Mutations in a minibinder against SixA

SixA is a bacterial phosphohistidine phosphatase. The site considered here is built mostly from loops and helices, and mixes charged and polar side chains with nonpolar patches.

Target sequence: MELYLMQHGKALPESEDPVRPLSPEGREEIRLSAKALAKMGLSFDLILCSTKTRAKETAEIVAEETGYPVEKIKEYAEFKPLGPPEEAIKILKEHGDARRVFIAGHLPSLAEIASYLLGGEKKVKVHFEFGGLCRIDTDLTPGEGEIIYLLLPEQLALIAEELVEE

Starting binder, 66 residues: MPNYSAEQLGSRAIFGLLEDRAPIERLAREIEASGSKSPDDLEDLALLRAAARSVDERAAERRRRQ

In silico complex, binder last:
């Protein structure tokens, strides 16, 4: 399984909107990250997200930019900020046939999933930012995963940048 | 200094990247002072409390080893 982990984009404060959707800044940030994924030639067999609006909207933007049917996105509470990594792994095992899997999630959950897959019970520090991307290749056995890359949102924005035509 | 979100403070605390509770306590007080009962703010408070416990546990462990 090729596992692609993305922290949701910047959200509105609760005082502006109780469900905390993506801010205009956060939507543009995710649009650039998703455009970078498309330019890298990525397509997904499965797009997952948490049940939070900001994660769902992040997954929707990625789906649109990579040609994934938005209606096929699956939501799981196990990808919420405090979701245990073991429960997230159980969800992923239910989808063991999927080759390329994208998750829009939160911290600390995504960092703990990455740490568990890479190091098992030994903590591995992986730095996520809003709209950043971590790819781990794994058979979902803890400690046996391989990190392929970690891209910050500003690096993804550079990839998304169109070259000037002459 | 970056203004860390509750998610980033929680993750940094759990991974041993915060040395003290000051930024955690400041954000928790701001959320509590707002009076919000929203699920997202309650979840942020729970995360910040778990972060504070992680910092305290590391400090207590250091004292036991001295």
């Amino acid at each position: 399984m090729e596992l692609y982990l993305m922290q949701h984009g910047k959200a509105l404060p609760e005082s502006e909107d109780p469900v905390r959707p993506l801010s205009p800044e956060g939507r543009e940030e995710i649009r650039l990250s998703a455009k970078a994924l498309a330019k890298m030639g990525l397509s997904f067999d499965l797009i997952l997200c948490s049940t939070k609006t900001r994660a769902k909207e992040t997954a929707e933007i990625v789906a649109e930019e990579t040609g994934y049917p938005v209606e096929k996105i699956k939501e799981y509470a196990e990808f919420k900020p405090l979701g245990p990594p073991e429960e997230a792994i159980k969800i992923l095992k239910e989808h063991g046939d999927a080759r390329r899997v994208f998750i829009a999630g939160h911290l600390p959950s995504l960092a703990e999933i990455a740490s568990y897959l890479l190091g098992g019970e030994k903590k591995v520090k992986v730095h996520f930012e809003f709209g950043g991307l971590c790819r781990i290749d794994t058979d979902l056995t803890p400690g046996e995963g391989e990190i392929i890359y970690l891209l910050l949102p500003e690096q993804l924005a550079l990839i998304a940048e169109e070259l000037v035509e002459e | 200094m970056p203004n860390y979100s509750a998610e980033q403070l929680g993750s940094r605390a759990i991974f041993g990247l915060l040395e003290d509770r000051a930024p955690i306590e400041r954000l928790a007080r701001e959320i509590e002072a707002s009076g919000s009962k929203s699920p997202d703010d309650l979840e942020d408070l729970a995360l910040l409390r778990a972060a504070a416990r992680s910092v305290d546990e590391r400090a207590a462990e250091r004292r036991r080893r001295q």

All structures and binding effects below were computed rather than measured. Each mutant was made from the best design so far and compared with it. Residues belong to the binder unless marked as the target's.

1. Leu47 to Ala. Leu47, in helix 3, rested against target Leu82 and Pro108. The mutation lowered predicted affinity. No reliable binding pose emerged, probably because alanine was too short to cover that nonpolar patch.

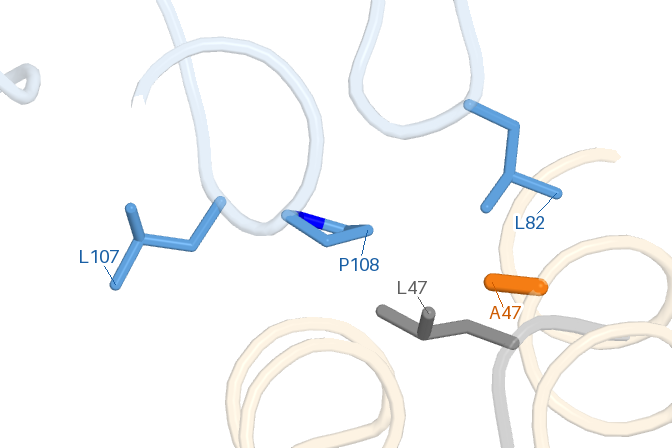
Leu47 to Ala near target Leu82, Leu107 and Pro108, with the old side chain gray, the new one orange and target residues blue. Throughout, dashed lines are the polar contacts of just the one model drawn; the description keeps to bonds found in a majority of the models.

2. Arg12 to Met. Arg12, in helix 1, had no consistent contact with the target. Predicted affinity was compromised. The mutant could not be placed with confidence, and the contacts did not explain why.

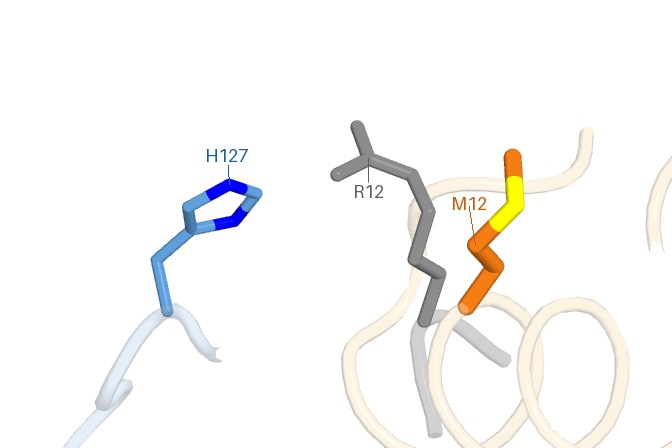
Arg12 to Met, shown with target His127.

3. Leu17 to Phe and Leu47 to Lys. Leu17, in a loop, lay against target Lys125, and Leu47 against target Leu82 and Pro108. Modelled binding suffered, and the pose was uncertain. A charge on the nonpolar patch was a plausible cause, though the phenylalanine may have contributed.

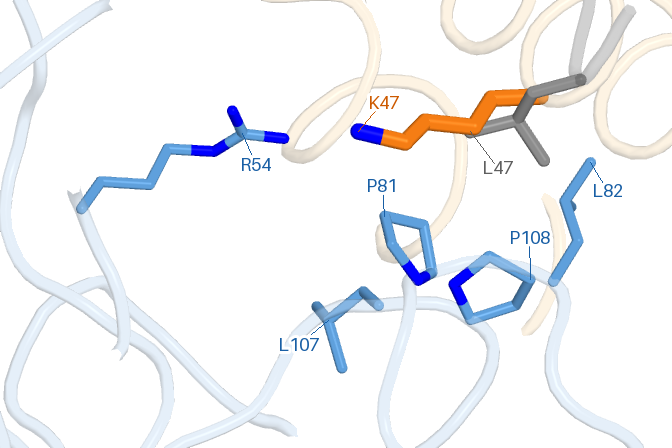
Leu47 to Lys near target Pro81, Leu82 and Pro108.

4. Glu7 to Ala and Leu17 to Pro. Glu7, in helix 1, formed a salt bridge with target Arg54 and hydrogen bonds with target Gln7, His8, His106 and the Leu107 backbone. Leu17 touched target Lys125. The predicted verdict for binding was impairment. No dependable complex emerged. Alanine cannot maintain that polar network and proline restricts the backbone, so either could have been responsible.

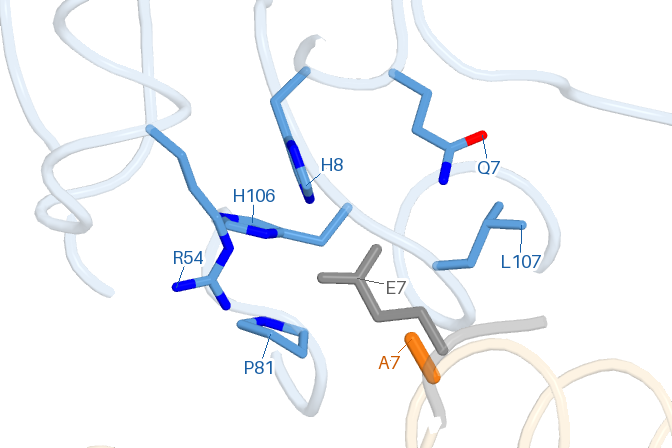
Glu7 to Ala among target Gln7, His8, Arg54 and His106.

5. Ile14 to Trp and Glu43 to Val. Ile14, in helix 1, touched target Pro108, while Glu43, in helix 3, paired with target Lys52 and leaned on target Pro81. Together the mutations lowered predicted affinity and left the pose unresolved. Crowding by tryptophan or loss of the salt bridge could have accounted for it.

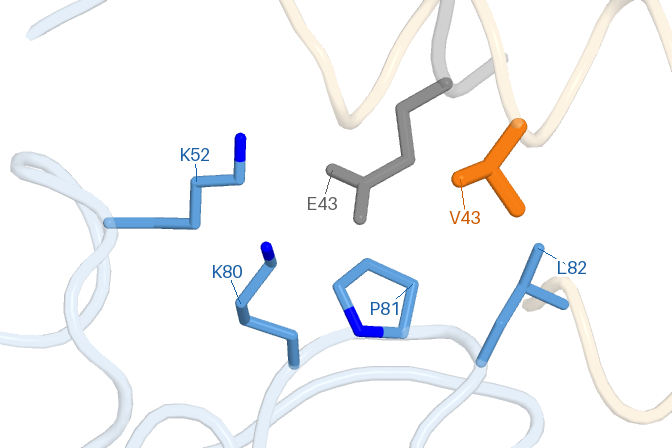
Glu43 to Val, overlaid on the earlier pose, near target Lys52, Lys80 and Pro81.

6. Ser36 to Lys. This loop serine hydrogen-bonded to target Glu14. Predicted affinity was essentially unaltered, and the mutation was not kept. Lys36 found no steady partner, but Ser38 and the Asp41 backbone gained hydrogen bonds to target Glu14, while Asp40 came near its like charge. These shifts may have cancelled out.

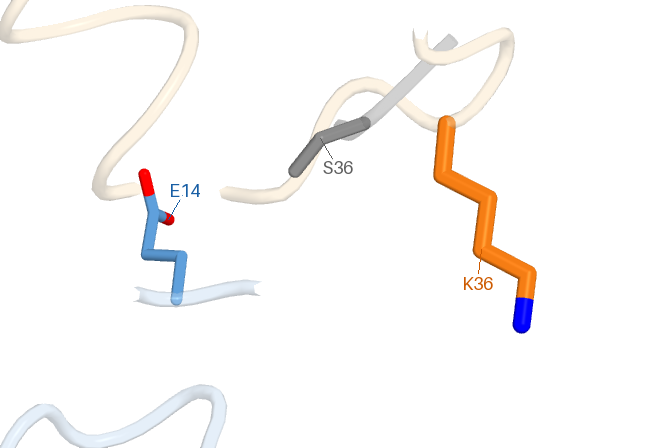
Ser36 to Lys beside target Glu14.

7. Asp40 to Ile. Asp40, in helix 3, formed salt bridges with target Lys52 and Arg54 and touched target Arg20. Computed binding suffered. There was no convincing pose, likely because a hydrocarbon side chain could not balance this cluster of positive charges.

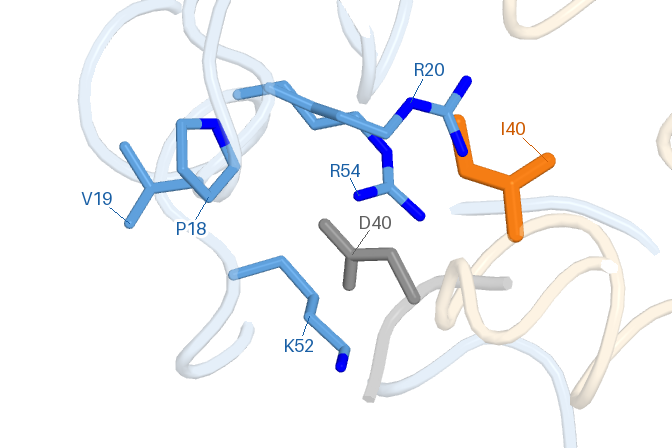
Asp40 to Ile, overlaid on the earlier pose, near target Arg20, Lys52 and Arg54.

8. Glu7 to Met. Glu7 held the polar network around target His8, Arg54 and His106. The modelled verdict was impaired binding, with no settled pose. Methionine has similar reach but no carboxylate, which suggested that filling the space was not enough.

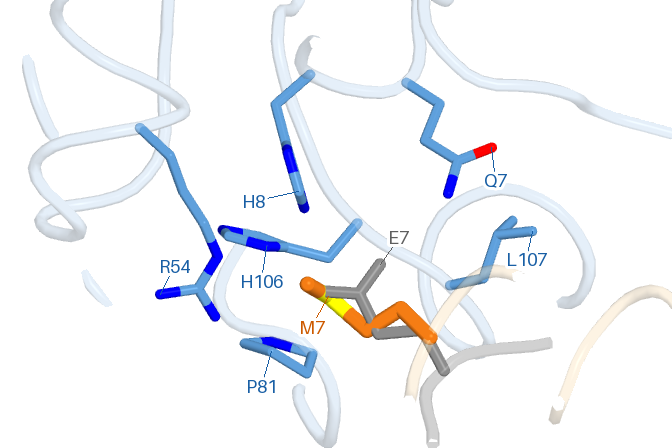
Glu7 to Met among target Gln7, His8, Arg54 and His106.

9. Asp44 to Gly. Asp44, in helix 3, made a salt bridge with target Arg20. The mutation lowered predicted affinity, and the binder's placement became uncertain. Glycine removed the charge and may also have loosened the helix.

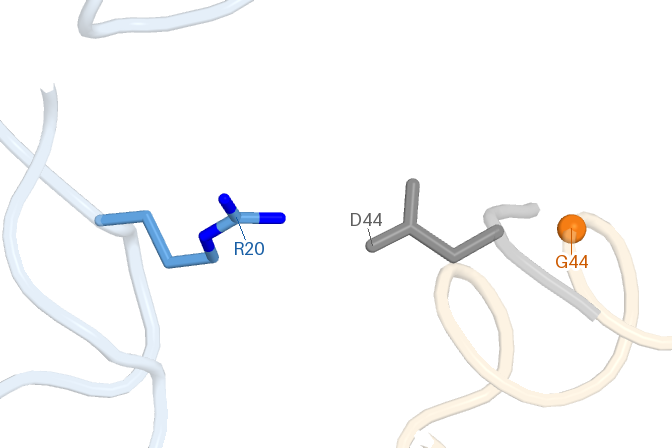
Asp44 to Gly, overlaid on the earlier pose, beside target Arg20.

10. Glu7 to Asp. Glu7 reached target Gln7, His8, Arg54, His106 and Leu107. Expected affinity was compromised, and no trustworthy pose was found. Aspartate keeps the charge but is one methylene shorter, so reach apparently mattered as well.

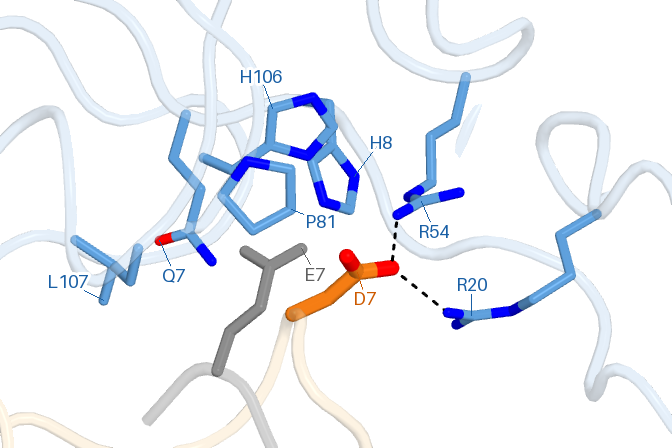
Glu7 to Asp among target His8, Arg54, His106 and Leu107.

11. Asp41 to Ala. Asp41, in helix 3, sat against target Glu14, another negative charge. Predicted binding improved, and this became the best design so far. Ala41 only grazed target Glu14, which gained a hydrogen bond from Ser38. Gln8 met target Phe130, and Glu7 met target Pro81 while losing some interactions with target Gln7, His8 and Leu107. Relief of charge repulsion was the likeliest reason for the gain.

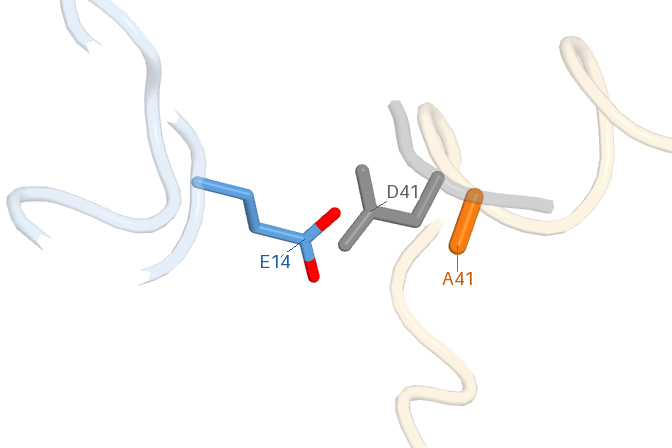
Asp41 to Ala beside target Glu14.

12. Leu17 to Val. In the Ala41 design, Leu17 only brushed target Lys125. The predicted verdict was a large improvement in binding, and Val17 was carried forward. Valine touched that lysine just as lightly, while Glu7 regained its hydrogen bond to the target Leu107 backbone. The local contacts did not explain so large an effect; perhaps the smaller, branched residue suited the loop's shape.

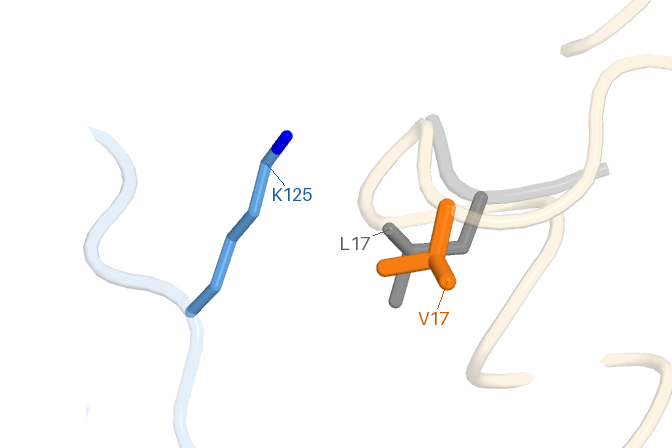
Leu17 to Val beside target Lys125.

13. Val17 to Asp and Leu47 to Asn. Val17 skimmed target Lys125, and Leu47 covered target Leu82 and Pro108. The pair sharply lowered predicted affinity. Asp17 had no stable contact, and Asn47 kept only target Leu82. Ile14 and Phe15 lost contacts too, and Glu43 traded target Lys80 for Pro81. Poorer nonpolar packing was a reasonable explanation, but neither mutation was isolated.

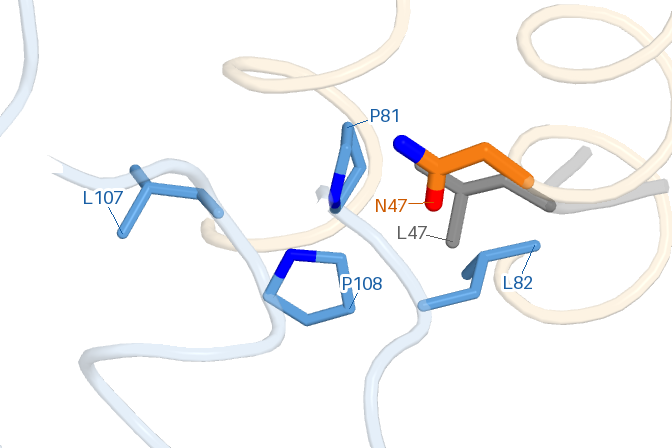
Leu47 to Asn near target Pro81, Leu82 and Pro108.

14. Pro2 to Val and Leu47 to Ile. Pro2, in the N-terminal loop, had no steady partner, and Leu47 lay on target Leu82 and Pro108. Predicted affinity improved, and both mutations were kept. Val2 made no lasting contact, whereas Ile47 held both leucine contacts and added target Pro81. Glu43 also met that proline and lost its salt bridge to target Lys80. Isoleucine may have fitted the patch better, although a contribution from Val2 could not be excluded.

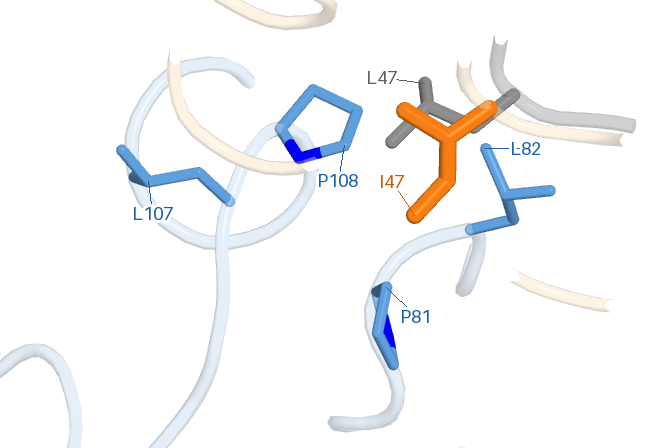
Leu47 to Ile near target Pro81, Leu82 and Pro108.

15. Phe15 to Asp and Ser36 to Asn. Phe15, in helix 1, nestled against target Ala111, Glu112, Ser115, Lys123, Val124 and Lys125, and Ser36 hydrogen-bonded to target Glu14. Modelled binding suffered badly. Asn36 preserved the hydrogen bond, but Asp15 retained only target Lys125, and Gln8 lost its bond to the target Phe128 backbone. Losing the ring's broad packing seemed the likelier cause.

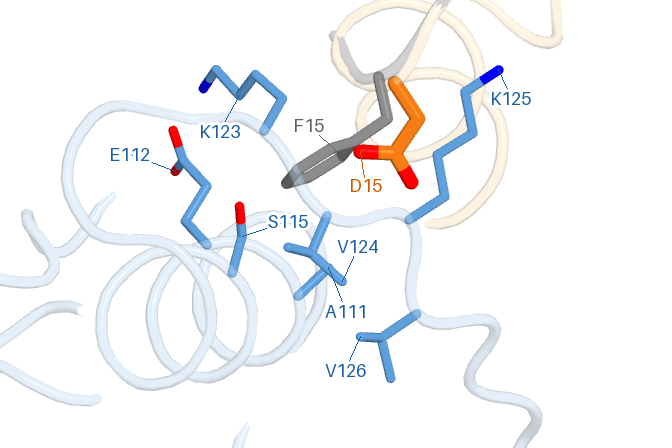
Phe15 to Asp near target Ala111, Glu112, Ser115 and Lys125.

16. Glu7 to Asp and Glu43 to Gln. Glu7 engaged the polar network around target His8 and Arg54, while Glu43 paired with target Lys52 and touched target Pro81. The computed verdict was severely impaired binding, without a reliable pose. Asp7 had already hurt on its own in the starting design, and neutralizing Glu43 may have added to the cost.

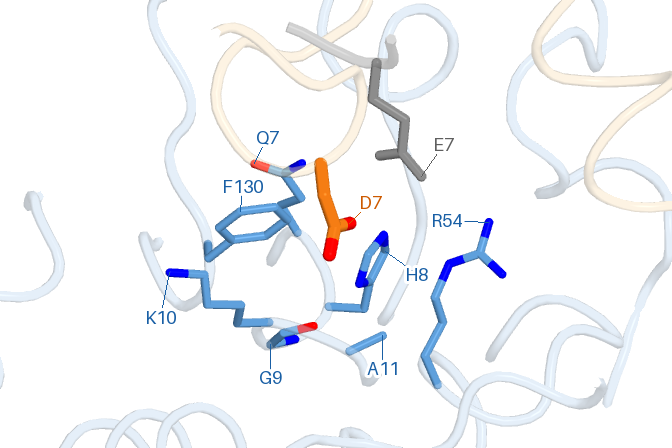
Glu7 to Asp, overlaid on the earlier pose, near target Gln7, His8 and Arg54.

17. Leu18 to Pro. This loop leucine had no regular contact with the target. The mutation lowered predicted affinity. Pro18 had none either, but Ser11 and Ile14 lost target Pro108, Phe15 lost target Val124, and Arg58 approached the like charge of target Lys125. Gln8 gained contacts with target Gln7 and Phe130. Proline probably reshaped the loop and shifted helix 1.

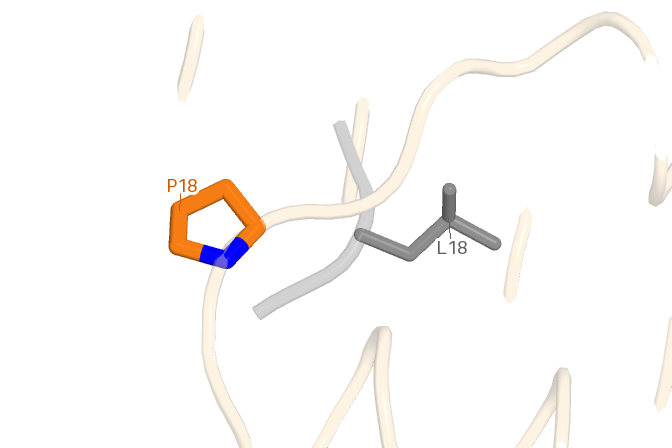
Leu18 to Pro, with no target residue close enough to be drawn.

18. Phe15 to Val. The ring spanned target Ala111, Glu112, Ser115 and Lys123 through Lys125. Predicted affinity was heavily compromised, and no clear pose remained. Valine is nonpolar too, but was presumably too small to bridge that surface.

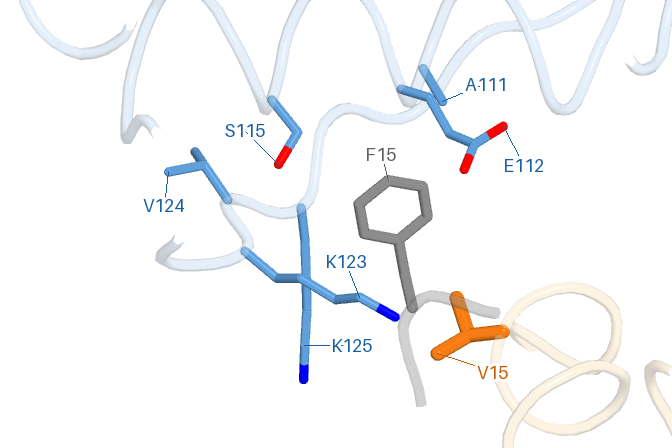
Phe15 to Val, overlaid on the earlier pose, near target Ala111, Ser115, Lys123 and Lys125.

The best design overall was mutant 14, carrying Pro2 to Val, Leu17 to Val, Asp41 to Ala and Leu47 to Ile. Its predicted binding was far better than the start's, and its interface was modelled with confidence.

Final binder: MVNYSAEQLGSRAIFGVLEDRAPIERLAREIEASGSKSPDALEDLAILRAAARSVDERAAERRRRQ

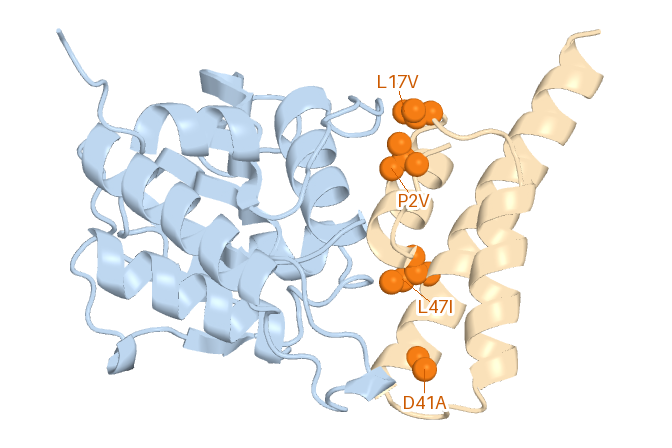
The final complex, with the target pale blue, the binder pale orange and side chains that differ from the start as orange spheres.

Against SixA, the predictions favored acids placed where the target could pair with them. Position 7 needed both the charge and the length of glutamate to engage target His8, Arg54 and His106. Asp40 suited the basic cluster of target Arg20, Lys52 and Arg54, and Asp44 mattered in the starting design. Glu43 also paired there, though it was never changed alone. At position 41, facing target Glu14, alanine was preferred to an acid.

For packing, the predictions favored a large aromatic ring at position 15 and a branched nonpolar residue at 47, where isoleucine covered target Pro81, Leu82 and Pro108. In the loop, valine was preferred at 17. The changes to avoid were shortening or neutralizing Glu7, shrinking the side chains at 15 and 47 (and probably making them polar), and putting proline at 18. Arg12 and Leu18 were better left in place, even without steady target contacts.